Mutating a nanobody against a bacterial MmcQ/YjbR family protein

The target is an MmcQ/YjbR family DNA-binding protein from Bacteroidota, or possibly one domain of it.

Target sequence: MEEQYFNEIRKRFCSNATEIEEGKMMSFEAIKYKRKVFAFFTGNKKMVFKLGKEFNPDTQDFDINVFNPYVKRAPFNGWFEVPYSAKEYWPTLTEKSLSLLKSEM

Starting nanobody, numbered sequentially like the target: QVQLVESGGGLVQAGGSLRLSCAASGRTFSIIAMGWFRQAPGKEREFVAAILGVAGFTYYADSVKGRFTISRDNAKNTVYLQMNSLKPEDTAVYYCAASNSVTSPYRNSKEYAYWGQGTQVTVSS

Folding the sequences together gives this model.
Amino acid sequence: MEEQYFNEIRKRFCSNATEIEEGKMMSFEAIKYKRKVFAFFTGNKKMVFKLGKEFNPDTQDFDINVFNPYVKRAPFNGWFEVPYSAKEYWPTLTEKSLSLLKSEM
Amino acid sequence: QVQLVESGGGLVQAGGSLRLSCAASGRTFSIIAMGWFRQAPGKEREFVAAILGVAGFTYYADSVKGRFTISRDNAKNTVYLQMNSLKPEDTAVYYCAASNSVTSPYRNSKEYAYWGQGTQVTVSS
Repeated sequence: MEEQYFNEIRKRFCSNATEIEEGKMMSFEAIKYKRKVFAFFTGNKKMVFKLGKEFNPDTQDFDINVFNPYVKRAPFNGWFEVPYSAKEYWPTLTEKSLSLLKSEM
Repeated sequence: QVQLVESGGGLVQAGGSLRLSCAASGRTFSIIAMGWFRQAPGKEREFVAAILGVAGFTYYADSVKGRFTISRDNAKNTVYLQMNSLKPEDTAVYYCAASNSVTSPYRNSKEYAYWGQGTQVTVSS
């Protein structure tokens, strides 16, 4: 269910735009624009989005948290995870992360 | 700035069809979602349909699902609303809207920063 929905979202983005491709973020299945990952699916069955350092998850009215996958010393600043229980936000957050990546390039 | 211009409204008999168009111009690269809202006299503006910018996910109000179809032409920065099986209760001013920041459900008019002037749709019995 979770991975199937991620795969549907990824397939749609890849089918509807040139320069959007499947990829990997570490070992996780990901979505890329011009070789840069902007969203991926974790082993914890959540999607993760690059929303930037200024994005504040605490002001949102849905379940979204800072992404920290490992006991590492270099956190993924600007990346946020969203569980399947908030899957209605997955498509819009994928669009937002892509838009932000485009604006930075 | 984004400018939105609606067209295609008019008078149609119940059971008939109309296609609305909304052409976007200006800084359209930042648009994440486009949608249609409508407002009948004495009523609040209500959500009709929305389409996301790249993936093309579509959303519909229950009252129009199965009768209306939202679509887009990315080359022309234009969104369409195909309205079939029209009923007198579909009579309203239809507004095109666009959003560059969607962090909550697309049904909420507060998520949309840009609005057209509206086009009248009148469905006679």

Every structure and every statement about binding here comes from computational prediction, not measurement.

The first candidate carries S101N, in CDR3, where the serine only grazes target Lys96. The mutation is predicted to strengthen binding, and the candidate becomes the reference, the design on which further mutations are made. Asn101 forms a hydrogen bond to that lysine, probably because its longer side chain reaches farther.

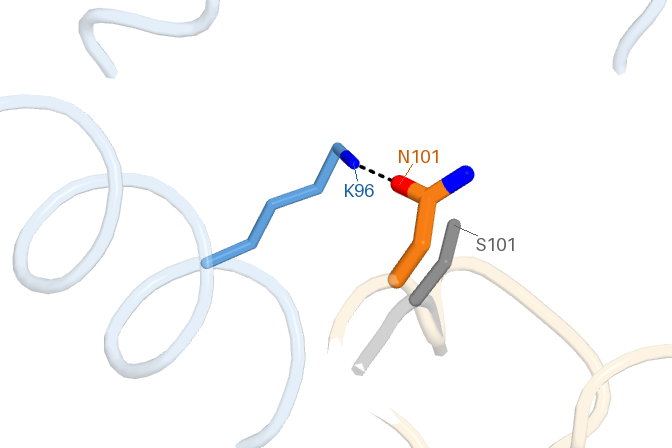
S101N beside target Lys96, with the old side chain gray, the new one orange and the target blue. Dashes in these pictures mark polar contacts in a single prediction; some don't hold up in repeat predictions, and the text doesn't count them.

A55Q alters a CDR2 alanine that rests on target Arg12 and Phe13 and makes backbone hydrogen bonds to Arg12 and Glu95. The binder ends up with far weaker predicted binding, and the reference stands. No reliable pose emerges, suggesting that this close-fitting site has no room for glutamine.

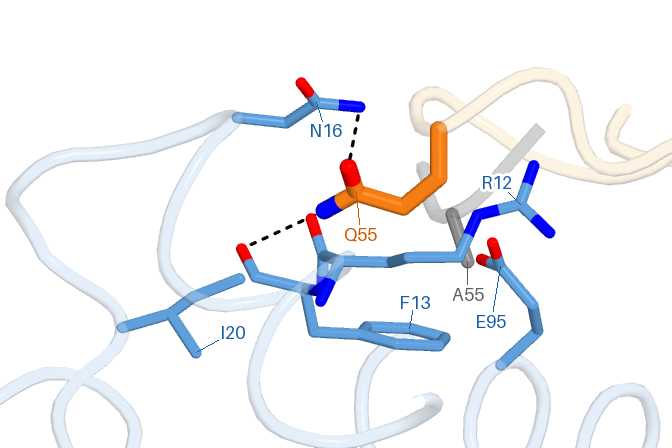
A55Q with target Arg12, Phe13, Asn16, Ile20 and Glu95.

The next candidate combines G53S, T103G and Y106F. Binder Gly53 lightly touches target Glu95, Thr103 packs against target Lys96, and Tyr106 brushes target Glu88 and Thr92. This form is predicted to perform better than the reference and replaces it. The backbone of Ser53 bonds to Glu95, and binder Phe29 gains contacts with target Ser99 and Ser103, although Asn101 loses its hydrogen bond. Gly103 and Phe106 make only light contact, and no single mutation can be credited.

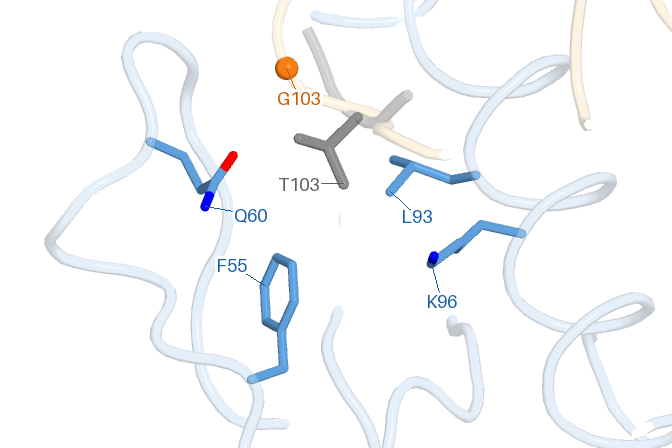
T103G with target Phe55, Gln60, Leu93 and Lys96.

N108F replaces a CDR3 asparagine that has no steady contact with the target. Predicted binding stays much as it is, so the mutation is not kept. The phenylalanine finds no partner either. Elsewhere, binder Arg107 gains a salt bridge to target Glu88 while Ser53 loses its backbone bond.

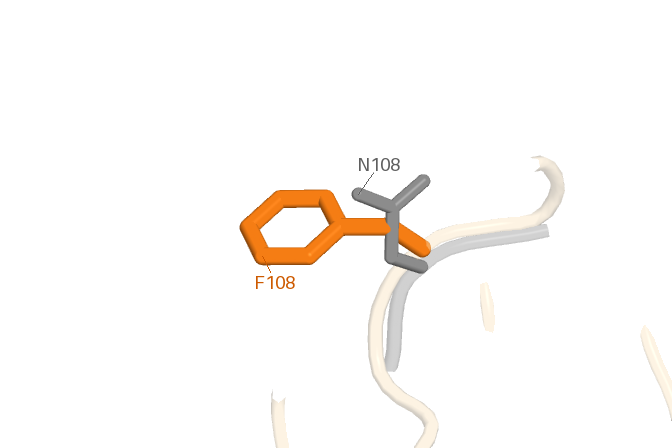
N108F, with no target residue close enough to be drawn.

V102D puts an acid in place of a CDR3 valine that packs against target Phe55, Leu93 and Lys96. The binder is predicted to bind better, and this becomes the reference. Asp102 itself scarcely touches Lys96. However, binder Asn101 now hydrogen-bonds to target Lys96 and Ser99, and binder Tyr59 to the backbone of target Glu88, while Phe29 loses its contacts. The benefit seems to come from a resettling of the loops more than from the acid itself.

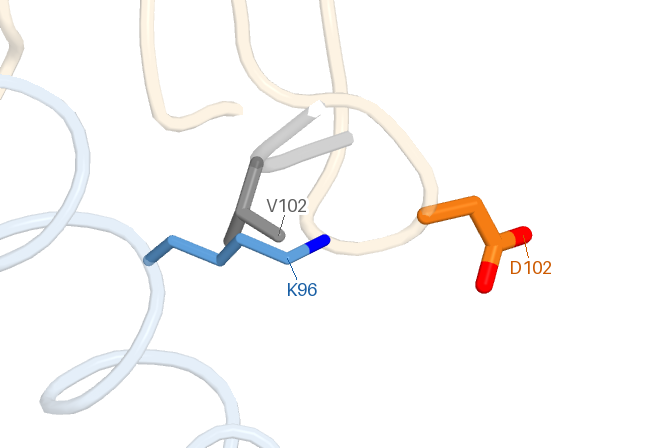
V102D near target Lys96, with the old binder laid onto the new pose.

F29Q, S53N, Y59D and N101I come together. Binder Phe29 now has no steady contact and Ser53 only grazes target Glu95, whereas Tyr59 and Asn101 make the bonds just described, with Asn101 also resting on target Ser99 and Leu100. This form is predicted to perform far worse than the reference and is set aside. Gln29 gains a backbone bond to Ser99, but Asp59 and Ile101 make no steady contact, and binder Pro105 and Phe106 lose theirs. Removing two polar anchors is a plausible cause, though neither is tested alone.

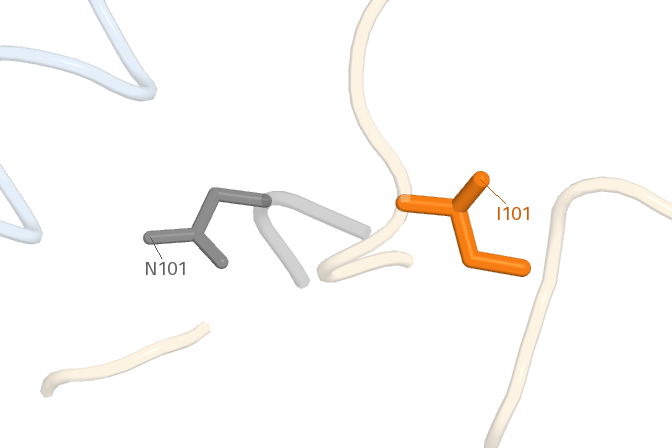
N101I, with the old binder laid onto the new pose and no target residue close enough to be drawn.

N108F returns on the current reference, in which Asn108 just brushes target Asp61. The mutation is predicted to weaken binding greatly and is dropped. Phe108 has no steady contact, and the bonds from binder Tyr59 to target Glu88 and from Asn101 to target Ser99 disappear. The effect looks indirect: both bonds arose only after the earlier test, which may explain why the same mutation was tolerated then.

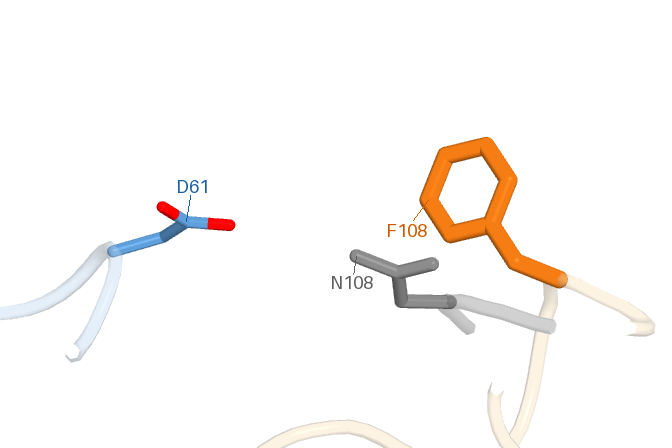
N108F near target Asp61.

N100D, G103R, S104V and A113S all fall in CDR3. Binder Asn100 and Ala113 have no steady contacts, Gly103 bonds through its backbone to target Lys96, and Ser104 sits loosely among target Phe55, Gln60, Thr92, Leu93 and Lys96. The binder ends up with better predicted binding, and all four mutations enter the reference. Val104 packs against target Phe55, Phe62, Leu93 and Lys96, a largely nonpolar patch that should suit valine better than serine. Arg103 only grazes Lys96, Asp100 and Ser113 make no steady contact, and binder Glu111 comes close to the like-charged target Asp61.

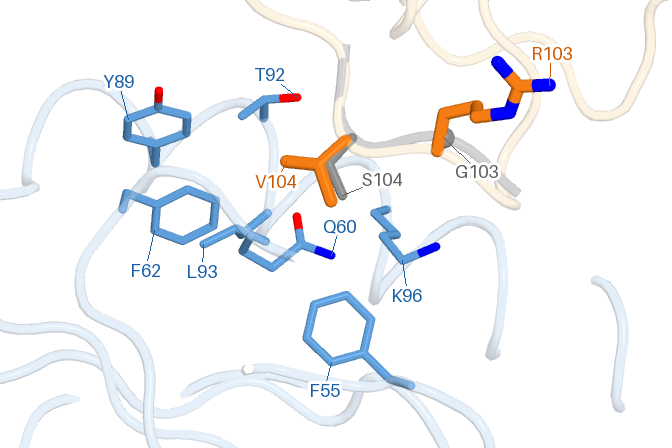
S104V and G103R with target Phe55, Gln60, Phe62, Tyr89, Thr92, Leu93 and Lys96.

The next candidate carries S53T, F57I, Y59A and R103K. Binder Phe57 lies on target Ile9, Arg12 and Pro91, Tyr59 bonds to target Glu88, and Ser53 and Arg103 touch the target only lightly. This form is predicted to perform far worse than the reference, which stays. Thr53 gains a backbone bond to target Glu95, but Ile57 no longer packs on Ile9, and Ala59 cannot make the tyrosine's bond. Shortening these two side chains probably accounts for the loss.

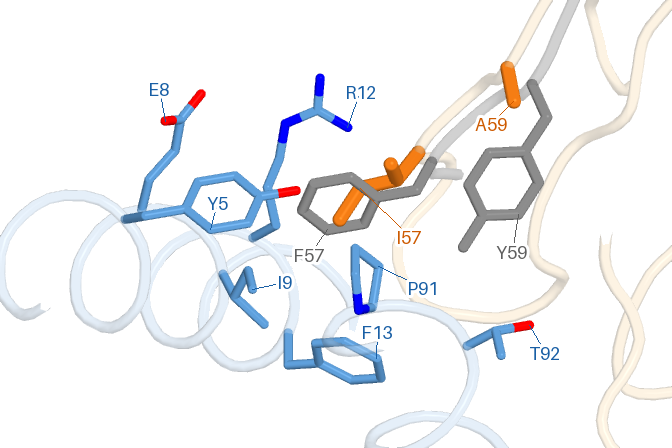
F57I and Y59A with target residues including Ile9, Arg12, Phe13, Pro91 and Thr92.

A55K, V104Y and F106L alter three packing residues: Ala55 against target Arg12 and Phe13, Val104 in its nonpolar patch, and Phe106 against target Glu88 and Tyr89. Together they are predicted to weaken binding severely, and none is kept. The complex has no dependable pose. Given the result with glutamine, Lys55 may be enough to explain this, although Tyr104 could also crowd its site.

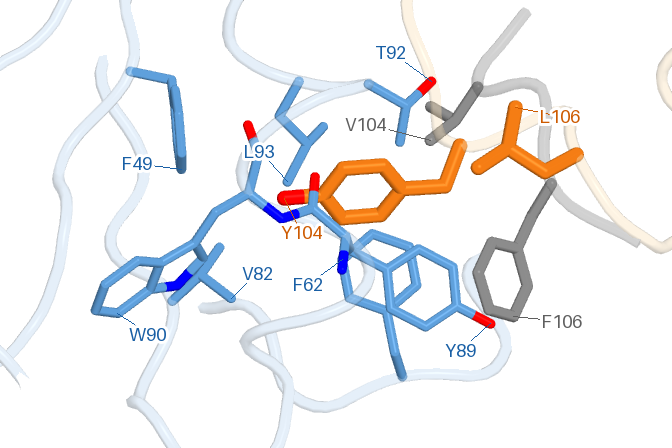
V104Y and F106L laid onto the earlier design's pose, with target residues including Phe62, Tyr89, Trp90 and Leu93.

V104S alone restores serine where the valine packs against target Phe55, Phe62, Leu93 and Lys96. The binder is predicted to bind far worse, so the valine stays. Ser104 merely skims the patch. This reversal isolates one of the four mutations adopted together and points to nonpolar packing here as a major contribution.

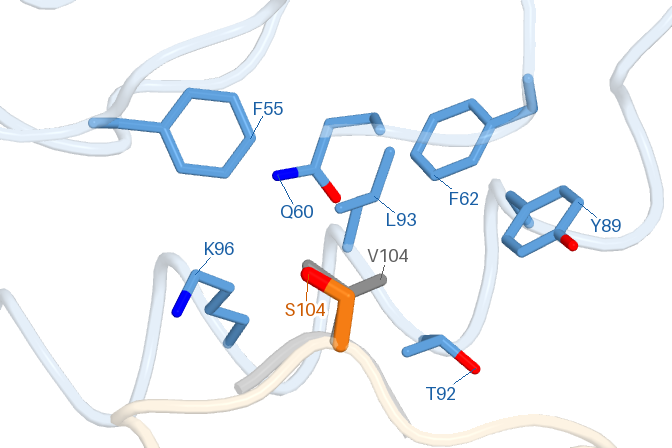
V104S with target Phe55, Gln60, Phe62, Tyr89, Thr92, Leu93 and Lys96.

F106T removes the ring that rests on target Glu88 and Tyr89. This form is predicted to perform on a par with the reference and is not adopted. Thr106 packs against target Tyr89 and Thr92, and binder Tyr59 takes up packing on Glu88, so the ring appears dispensable.

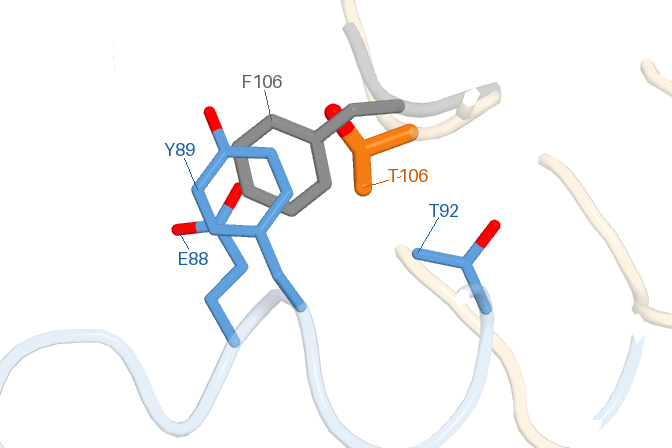
F106T with target Glu88, Tyr89 and Thr92.

L52R replaces a CDR2 leucine seated on target Pro91, Thr92 and Glu95. The mutation is predicted to weaken binding sharply and is discarded. No trustworthy pose is found. Although arginine might be expected to pair with Glu95, the site seems to need a compact nonpolar group more than an opposite charge.

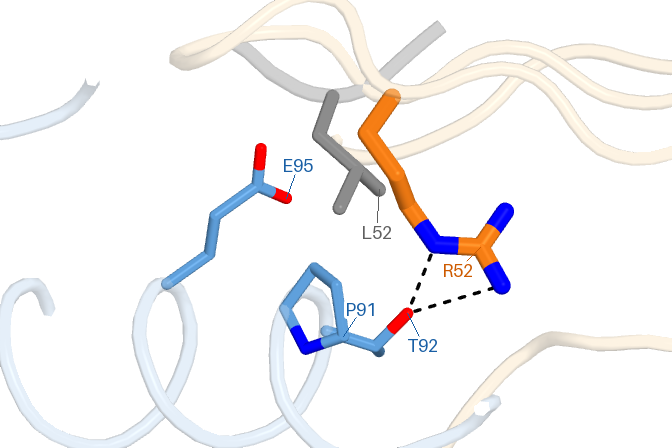
L52R with target Pro91, Thr92 and Glu95.

S53D changes the serine that grazes target Glu95. The binder is predicted to bind about as well as before, and the reference is unchanged. Asp53 brings a like charge near the glutamate at no evident cost, perhaps because the contact is so marginal.

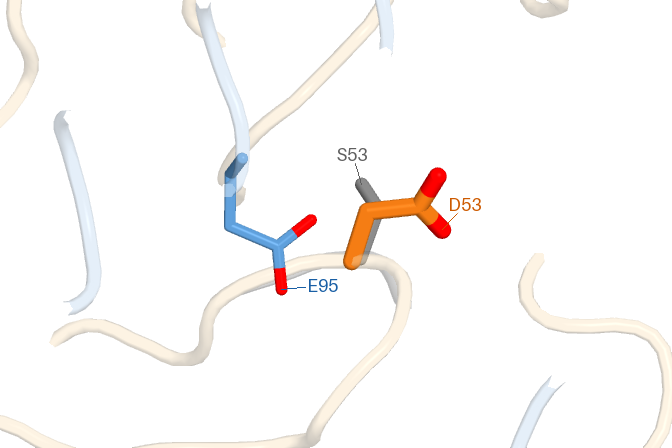
S53D beside target Glu95.

S53Q, A55G, G56R and F57M rework CDR2. Binder Ser53 and Gly56 touch the target only lightly, Ala55 rests on target Arg12 and Phe13, and Phe57 covers target Ile9, Arg12 and Pro91. This form is predicted to match the reference, which is retained. Gly55 gives up packing but makes backbone bonds to target Arg12, Asn16 and Glu95, and the backbone of Arg56 also bonds to Arg12. Met57 keeps the ring's partners and adds Phe13, suggesting that a long, flexible nonpolar chain can serve there.

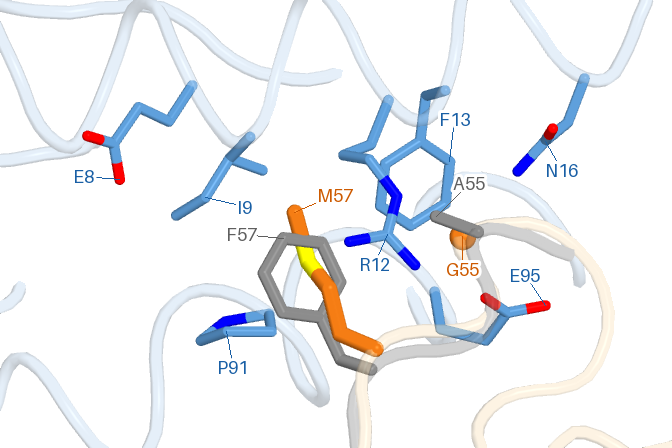
F57M and A55G with target Glu8, Ile9, Arg12, Phe13, Asn16, Pro91 and Glu95.

I32Y, Y59F, N101T and R103E span all three loops. Binder Ile32 packs against target Glu95 and Lys96, Tyr59 and Asn101 supply their hydrogen bonds, and Arg103 grazes Lys96. The mutations are predicted to weaken binding greatly and are not carried forward. With no reliable pose, the cause is uncertain: Tyr32 may be too bulky, Phe59 lacks a hydroxyl, and Thr101 lacks the amide.

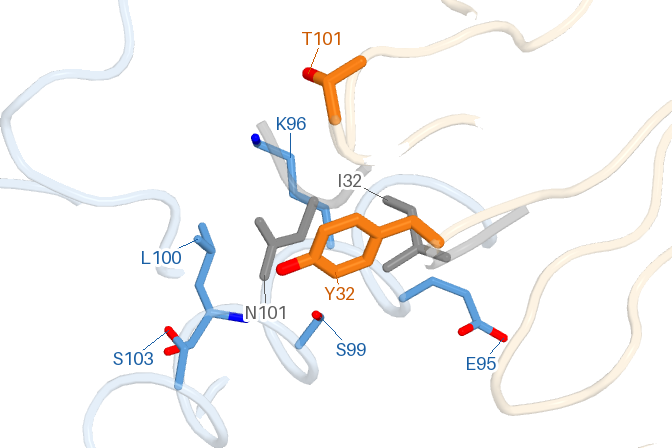
N101T and I32Y laid onto the earlier design's pose, with target Glu95, Lys96, Ser99, Leu100 and Ser103.

In S53V, D102S and F106S, the first two replace residues that only brush target Glu95 and Lys96, and the third removes the ring from target Glu88 and Tyr89. Predicted binding ends up about the same, so the reference holds. Val53 and Ser102 remain marginal, while Ser106 still packs on Tyr89. This suggests that position 102 does not need a negative charge.

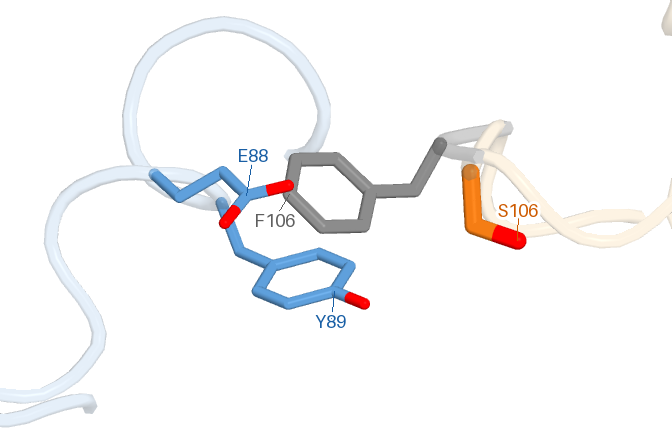
F106S with target Glu88 and Tyr89.

S30A, L52E and Y59F alter a serine that grazes target Ser99, the leucine on target Pro91, Thr92 and Glu95, and the tyrosine bonded to target Glu88. This form is predicted to perform worse than the reference and is not kept. Glu52 preserves the packing and bonds to the backbone of Thr92, but sits near the like-charged Glu95, while Phe59 loses steady contact. Either change could be responsible.

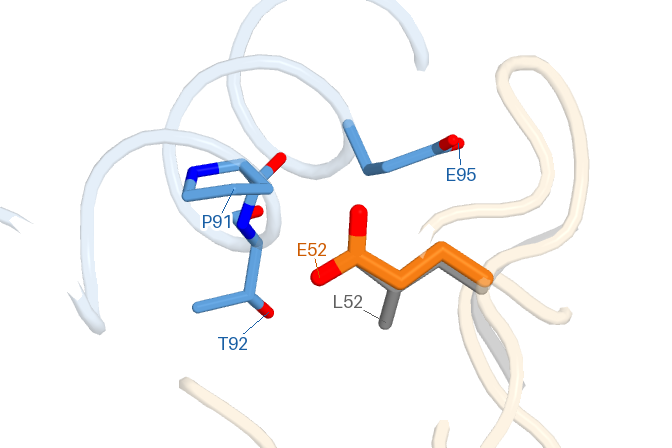
L52E with target Pro91, Thr92 and Glu95.

The best design overall is the reference carrying G53S, N100D, S101N, V102D, T103R (by way of glycine), S104V, Y106F and A113S. It has a confidently modelled interface and is predicted to bind far better than the starting nanobody.

Final sequence: QVQLVESGGGLVQAGGSLRLSCAASGRTFSIIAMGWFRQAPGKEREFVAAILSVAGFTYYADSVKGRFTISRDNAKNTVYLQMNSLKPEDTAVYYCAASDNDRVPFRNSKEYSYWGQGTQVTVSS

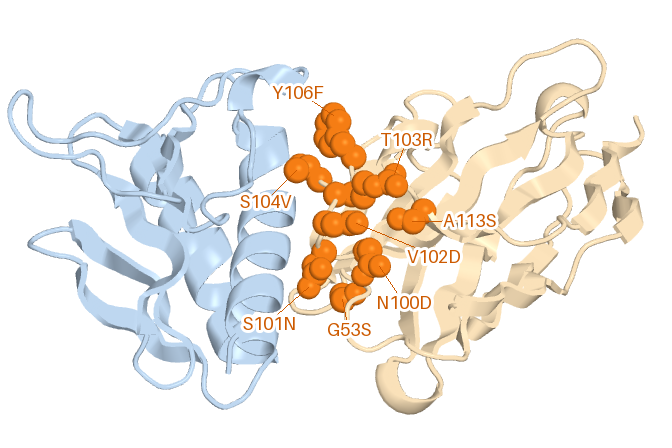
The final complex, with the target pale blue, the binder pale orange and side chains that differ from the start as orange spheres.

Against this target, the predictions favor nonpolar packing from both CDR2 and CDR3. Binder Val104 fills the patch formed by target Phe55, Phe62, Leu93 and Lys96, and Leu52 covers target Pro91, Thr92 and Glu95. Binder position 55 is best kept small, as alanine or perhaps glycine, letting its backbone bond to Glu95, and position 57 suits phenylalanine or possibly methionine over target Ile9, Arg12 and Pro91. Binder Ile32 and Val54 add packing around Glu95, though their individual importance is untested.

The favored polar contacts run from binder Asn101 to target Lys96 and Ser99, and from binder Tyr59 to the backbone of target Glu88, although Tyr59 is replaced only alongside other mutations. Binder positions 53 and 106 tolerate varied side chains, and 102 accepts aspartate or serine. The predictions argue against long side chains at 55, charge at 52, serine at 104 and, once those polar contacts are in place, phenylalanine at 108.